The target is the chaperone NapD from Rhodocyclales, or possibly one domain of it. The site lies mainly on its beta strands, with some loop residues, and the binder is a 118-residue nanobody. All structures and binding outcomes here are computed, not measured.

Target sequence: MNTTASEAISISSLIVGAQPAKAAAVRASLGTLAGVEVHAVTEDGRMIVTVEAASDDATVQAFETIRRLPGVLSAAMVYHRYESDPDGEV

Starting nanobody: QVQLVESGGGLVQAGGSLRLSCAASRSIDLLVNAGWYRQAPGKQRELVADIGIKGNTRYADSVKGRFTIARDNAKNTAYLQMNSLKPEDTAVYYCNAEIVDKTILDLWGQGTQVTVSS

Predicted complex (target, then binder):
């Protein structure tokens, strides 16, 4: 592990879109991913999802994995206005 | 038609405290992200604090250590406890939130005035 940097827990919120008919399957797939939680599914097939990851790189990997899941039409971050939390650095 | 309703603003002396609340005008399925922004005359609206669905928080540097944002998930309500208030905290405070109410909505409250006298 690199001693010159610290890892911070990153929590990101996403809106994940699927066709309504695929939403249950997409929700099930999301449930198999570590650090990923579905909080709501709307009637139009959108889902409120959080990704908890140990680093920014792990967050990006999770986003890419989610984008590639069968049935996922879109994944958009609910906007974070700032960079990583400064208090989470060395 | 659902609206965000703010309460808790007012006039207070420097060093005092206020607690702002932000809740939907009726029952909703989920409060997703919520936060407060403030705008003083002649200034740009700035983020004060926000809180995510997992309880993760952010604060503007100017309020760290004095303000605390919290959420009550049972009531789908967000709170901003403002302590050690200073005249420079004087502004209109706006609640912004993403909510689930059949669909996903991004809403702003009407704003509440906070005035801190010296």

Numbering runs sequentially along each chain rather than following an antibody scheme. Initially, the nanobody's three binding loops (CDRs) meet hydrophobic target residues I11, I15, I48 and V78, along with polar ones including E37, H39 and R46. Each step makes replacements in the current lead, the best binder so far, and they carry forward only where stated.

## Step 1: Positions 50 and 57

D50->T and T57->D replace CDR2 residues that lack stable target contacts. Together, they push predicted binding upward and are kept. The pose shifts: binder T50 and L47 meet target H80, binder L30 reaches target I48, and binder N56 hydrogen-bonds to the target's I11 backbone. Neither replacement can be credited alone.

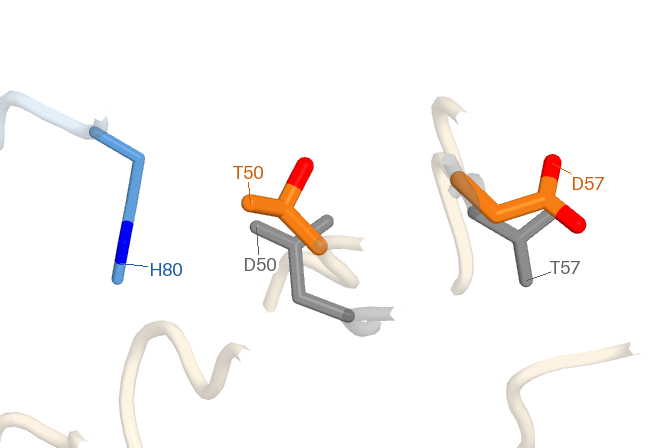
D50->T and T57->D are shown with target H80, with old side chains gray, new ones orange and target residues blue. Each close-up shows one of several predicted models, with close polar atoms joined by dashes; the discussion ignores those that don't recur across predictions.

## Step 2: Positions 53, 98 and 104

I53->N, E98->G and I104->V alter residues that touch, respectively, target H39 and T50; V78; and I15, T42, R46 and I48. Applied to the current lead, they strongly disfavor predicted binding. No reliable pose emerges, perhaps because too much packing surface disappears at once.

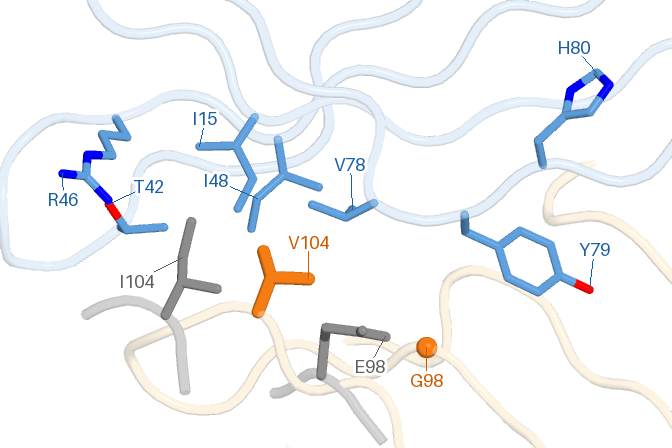
I104->V and E98->G are shown with target I15, R46, I48 and V78.

## Step 3: Positions 33, 35 and 98

N33->L and G35->N in CDR1 accompany E98->L in CDR3. N33 hydrogen-bonds to target S13 and touches V78 and H80; G35 grazes target H80, and E98 meets target V78. The variant is predicted to outperform the current lead and succeeds it.

In a shifted pose, L33 brushes target V78 and Y79, N35 has no lasting contact, and L98 retains target V78. The contacts that binder L47 and N56 gained earlier disappear. Leucines may suit the nonpolar V78, but the contacts do not clearly explain the gain.

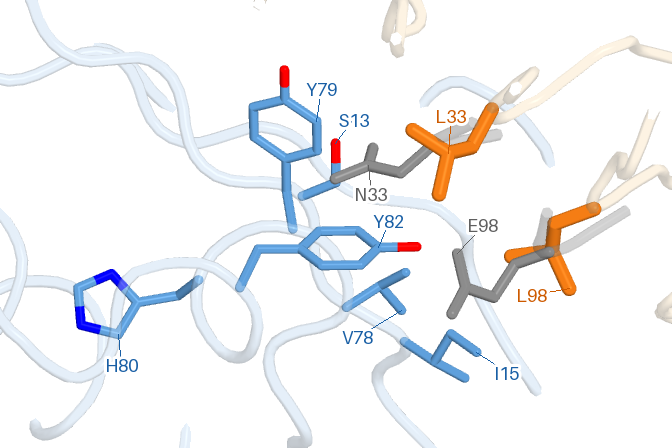
N33->L and E98->L are shown with target S13, V78, Y79 and H80.

## Step 4: Position 30

L30->S replaces a CDR1 leucine resting against target H39. The variant is predicted to bind much less strongly than the current lead. Serine makes no stable contact and the nanobody docks differently, suggesting that leucine's nonpolar bulk helps set the orientation.

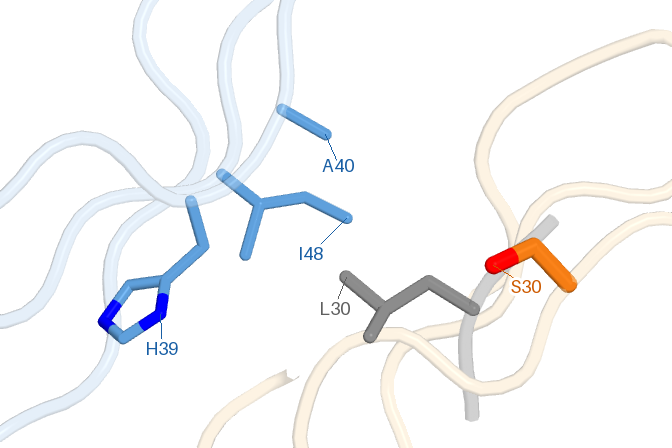
L30->S is shown with target H39, A40 and I48.

## Step 5: Position 103

T103->N changes a CDR3 residue that hydrogen-bonds to target R46. With this replacement, predicted affinity holds roughly steady. Asparagine only grazes target T42, E43 and D44, while binder K102 gains contact with target E43. The hydrogen bond appears dispensable, or its loss is offset.

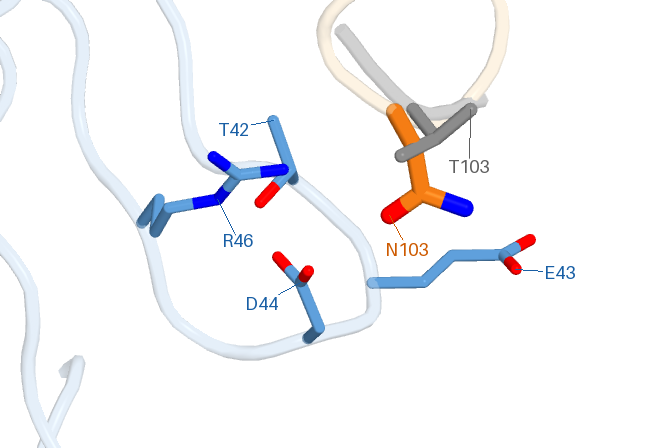
T103->N is shown with target T42, E43, D44 and R46.

## Step 6: Positions 50 and 53

T50->N changes a binder residue now without stable contact, and I53->Y one lying against target H39 and T50. Together, they push predicted binding sharply downward. Y53 keeps both partners, N50 meets target Y79, and binder D57 gains a backbone hydrogen bond to target R81. These contacts leave the loss unexplained.

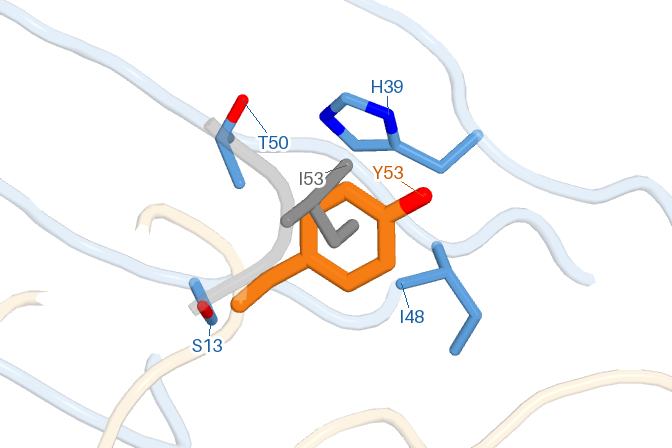
I53->Y is shown with target H39, I48 and T50.

## Step 7: Position 59

Y59->E replaces a CDR2 tyrosine with no lasting target contact. Applied to the current lead, it is about neutral for predicted binding. Glutamate finds no partner either, which probably explains why its charge is tolerated.

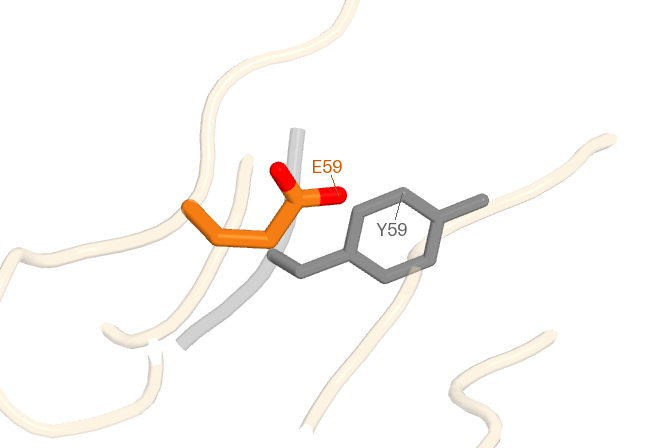
Y59->E is shown with no target residue near enough to draw.

## Step 8: Position 104

I104->K replaces the CDR3 isoleucine nestled against target I15, R46 and I48. The variant is predicted to underperform the current lead greatly, and cannot be placed reliably. A positive charge probably fits poorly beside two isoleucines and an arginine.

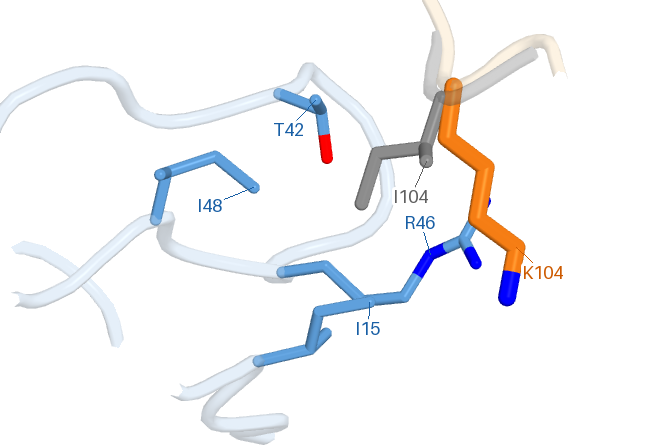
I104->K is overlaid on the earlier pose with target I15, T42, R46 and I48.

## Step 9: Positions 32, 50 and 103

V32->L, T50->D and T103->V come together. V32 touches target I48, binder T50 has no stable partner, and T103 hydrogen-bonds to target R46. The variant is expected to bind far less strongly than the current lead.

L32 retains target I48, D50 hydrogen-bonds to target Y79, and V103 grazes target T42. The pose shifts, adding contacts elsewhere but separating binder L30 from target H39. That separation may matter, though no single replacement can be blamed.

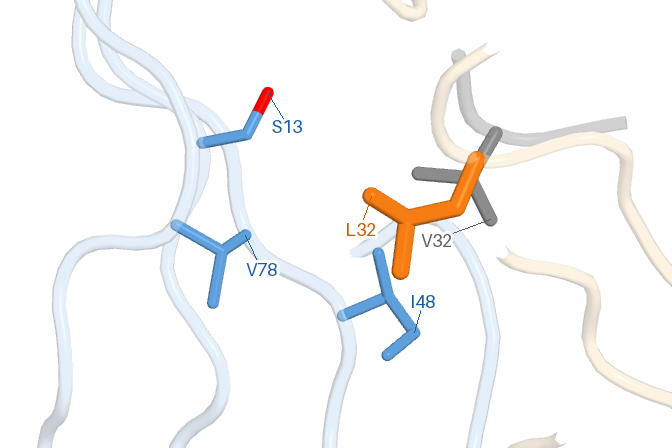
V32->L is shown with target S13, I48 and V78.

## Step 10: Position 104

I104->W puts an aromatic side chain where isoleucine meets target I15, R46 and I48. With this replacement, predicted affinity falls steeply, and no dependable pose remains. Tryptophan is probably too large, so shape seems to matter here as well as hydrophobicity.

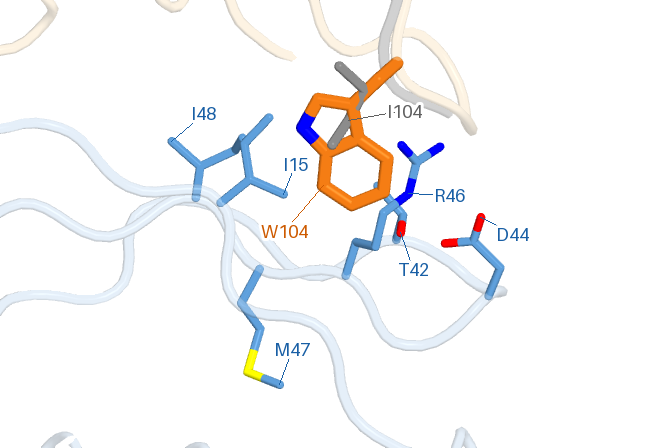
I104->W is overlaid on the earlier pose with target I15, T42, R46 and I48.

## Step 11: Position 50

T50->S removes a methyl group from a binder residue lacking stable contact. It pushes predicted binding upward and is kept.

S50 lies against target Y79 and forms a backbone hydrogen bond with it. Binder N56 gains contact with target Y79 and R81, and binder D57 makes a backbone hydrogen bond to that arginine. The smaller side chain may let CDR2 settle against this strand. Similar contacts appear in steps 6 and 9, however, so they do not guarantee a gain.

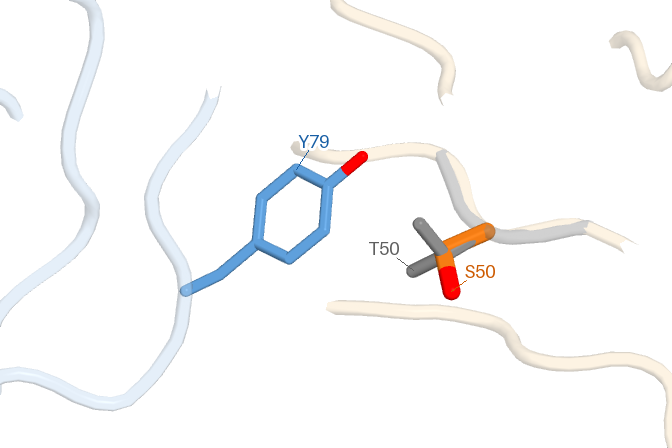
T50->S is shown with target Y79, the old binder overlaid on the new pose.

## Step 12: Positions 50, 56 and 98

S50->T, N56->R and L98->F are combined. S50 and N56 both make backbone hydrogen bonds to target Y79, N56 also touches target I11 and R81, and L98 meets target V78. Applied to the current lead, the set strongly disfavors predicted binding.

The nanobody docks differently: its T50 meets target I11, R56 forms salt bridges with target E37 and E52, and F98 touches target S13, I15, I48 and V78. These contacts apparently cannot make up for the former arrangement.

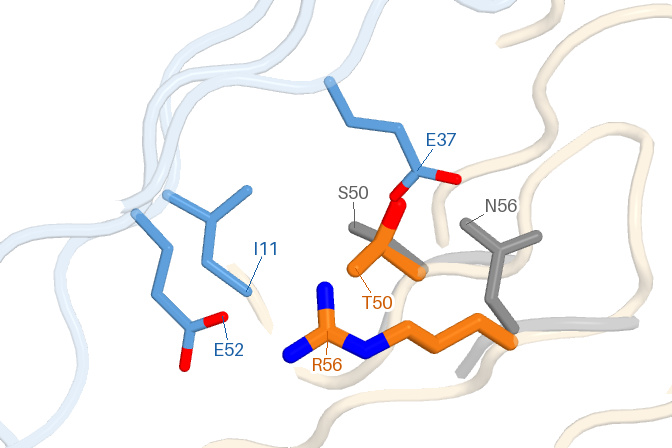
N56->R and S50->T are shown with target I11, E37 and E52, the old binder overlaid on the new pose.

## Step 13: Position 98

L98->T shortens the side chain touching target V78. The variant is predicted to perform much like the current lead. Threonine makes no lasting contact, suggesting that this piece of packing contributes little.

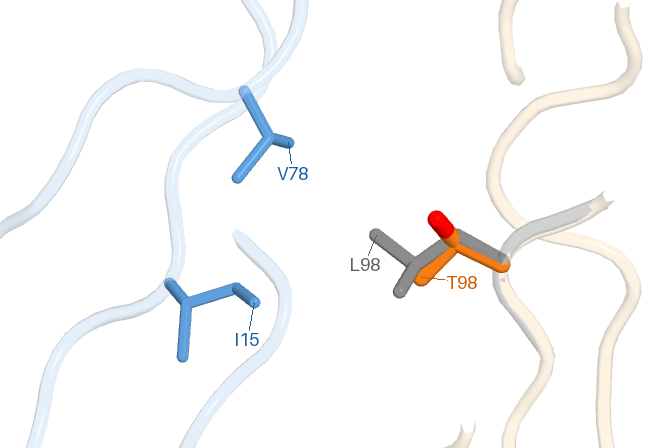
L98->T is shown with target I15 and V78.

## Step 14: Position 52

G52->V adds a side chain to a CDR2 glycine that grazes target Y79. The variant is predicted to bind much more weakly than the current lead. Valine meets target H39 and the pose shifts. Although binder V32 and L47 gain contacts, L30 loses target H39 and I48, and S50 loses its hydrogen bond to target Y79. Glycine probably leaves room that the loops need.

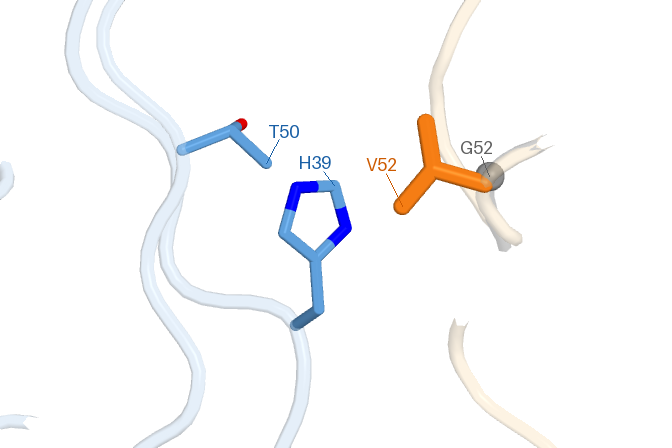
G52->V is shown with target H39 and T50, the old binder overlaid on the new pose.

## Step 15: Positions 51, 54 and 98

I51->K, K54->Y and L98->V come together. I51 grazes target Y79, K54 touches target I11 and T50 and forms a salt bridge with E37, and L98 meets target V78. With these replacements, predicted affinity falls sharply.

K51 still grazes target Y79, while Y54 adds target H39 but trades the salt bridge for a hydrogen bond. V98 loses contact, binder V100 gains target A40, and binder D57 loses its bond to target R81. The missing charge pair is one possible cause among several.

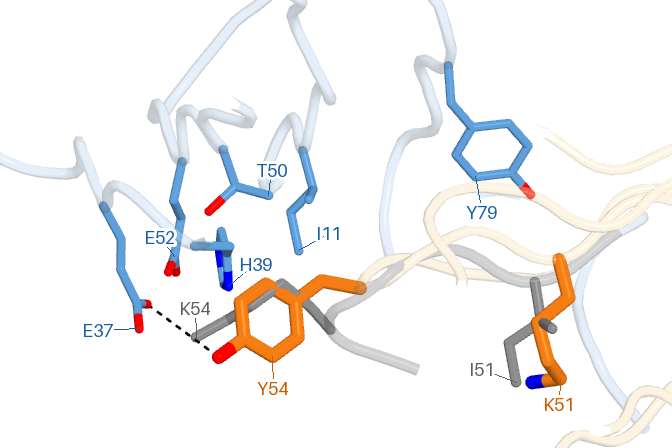
K54->Y and I51->K are shown with target I11, E37, H39, T50 and Y79.

## Step 16: Position 53

I53->T changes the isoleucine lying against target H39 and T50. It pushes predicted binding far downward, leaving the pose uncertain. Threonine keeps the branching but is smaller and polar, so well-fitted nonpolar bulk seems important.

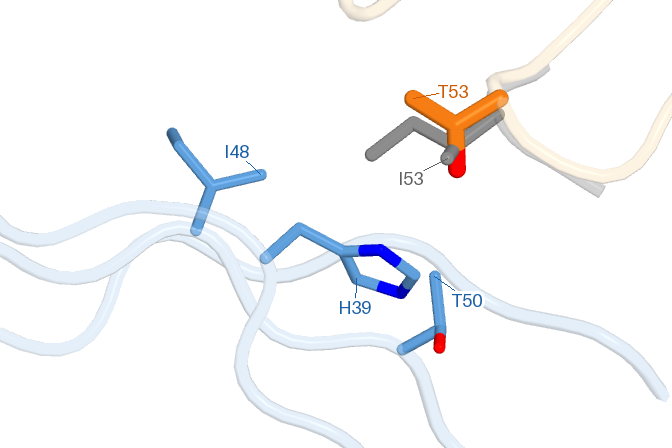
I53->T is overlaid on the earlier pose with target H39, I48 and T50.

## Step 17: Positions 32, 50 and 58

V32->W, S50->F and R58->H alter residues touching, respectively, target I48; Y79; and both Y79 and R81. Applied to the current lead, they heavily disfavor predicted binding. No trustworthy pose results, possibly because large rings crowd spaces that held small residues.

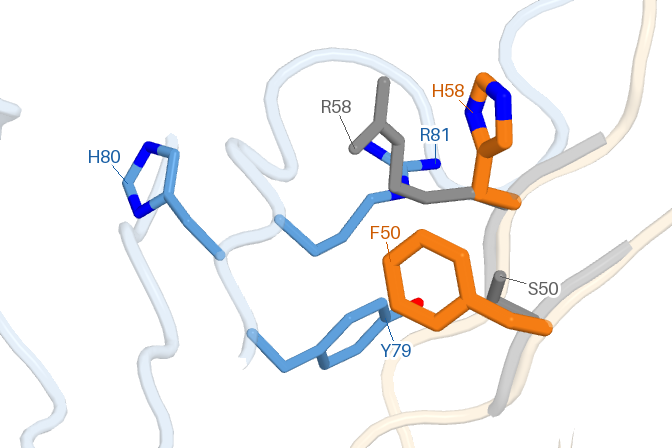
R58->H and S50->F are overlaid on the earlier pose with target Y79, H80 and R81.

## Step 18: Position 54

K54->R replaces the lysine that touches target I11 and T50 and pairs with E37. The variant is predicted to underperform the current lead. Arginine keeps the packing but pairs with target E52 instead, suggesting that the placement of the charge matters.

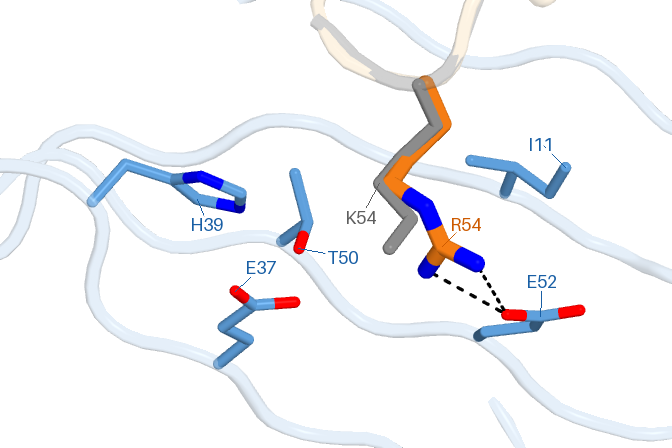
K54->R is shown with target I11, E37, T50 and E52.

## The resulting design

The best design is that of step 11, predicted to bind far better than the starting nanobody. It carries N33->L, G35->N, D50->S (by way of threonine), T57->D and E98->L.

Final sequence: QVQLVESGGGLVQAGGSLRLSCAASRSIDLLVLANWYRQAPGKQRELVASIGIKGNDRYADSVKGRFTIARDNAKNTAYLQMNSLKPEDTAVYYCNALIVDKTILDLWGQGTQVTVSS

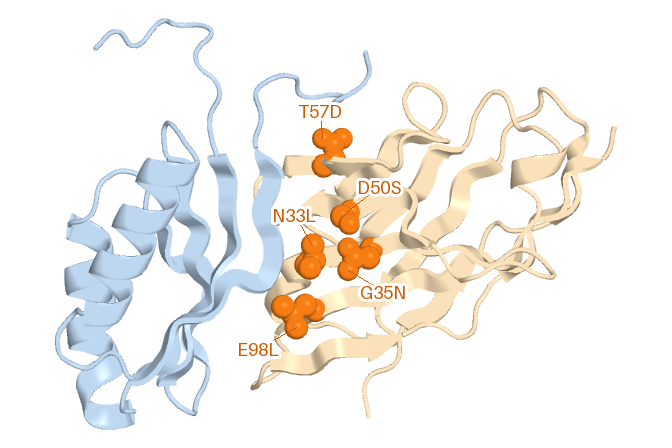
The final complex shows the target in pale blue and the binder in pale orange, with side chains that differ from the start as orange spheres.

## What NapD wants from a binder

The predictions favor medium-sized aliphatic side chains at three binder positions: L30 against target H39 and I48, I53 against target H39 and T50, and I104 against target I15, R46 and I48. Binder V32 and V100 also cover target I48, though neither is tested alone.

In CDR2, they favor serine at 50, glycine at 52 and lysine at 54, paired with target E37. Backbone hydrogen bonds from binder S50, N56 and D57 tie this loop to the target strand bearing Y79 and R81. Binder positions 59, 98 and 103 each tolerate the one replacement tested there alone.

The predictions argue against small polar residues at binder positions 30 and 53, added bulk at 52, arginine at 54, and a positive charge or large ring at 104. They also caution against gaining new contacts at the expense of the packing around target H39 and I48.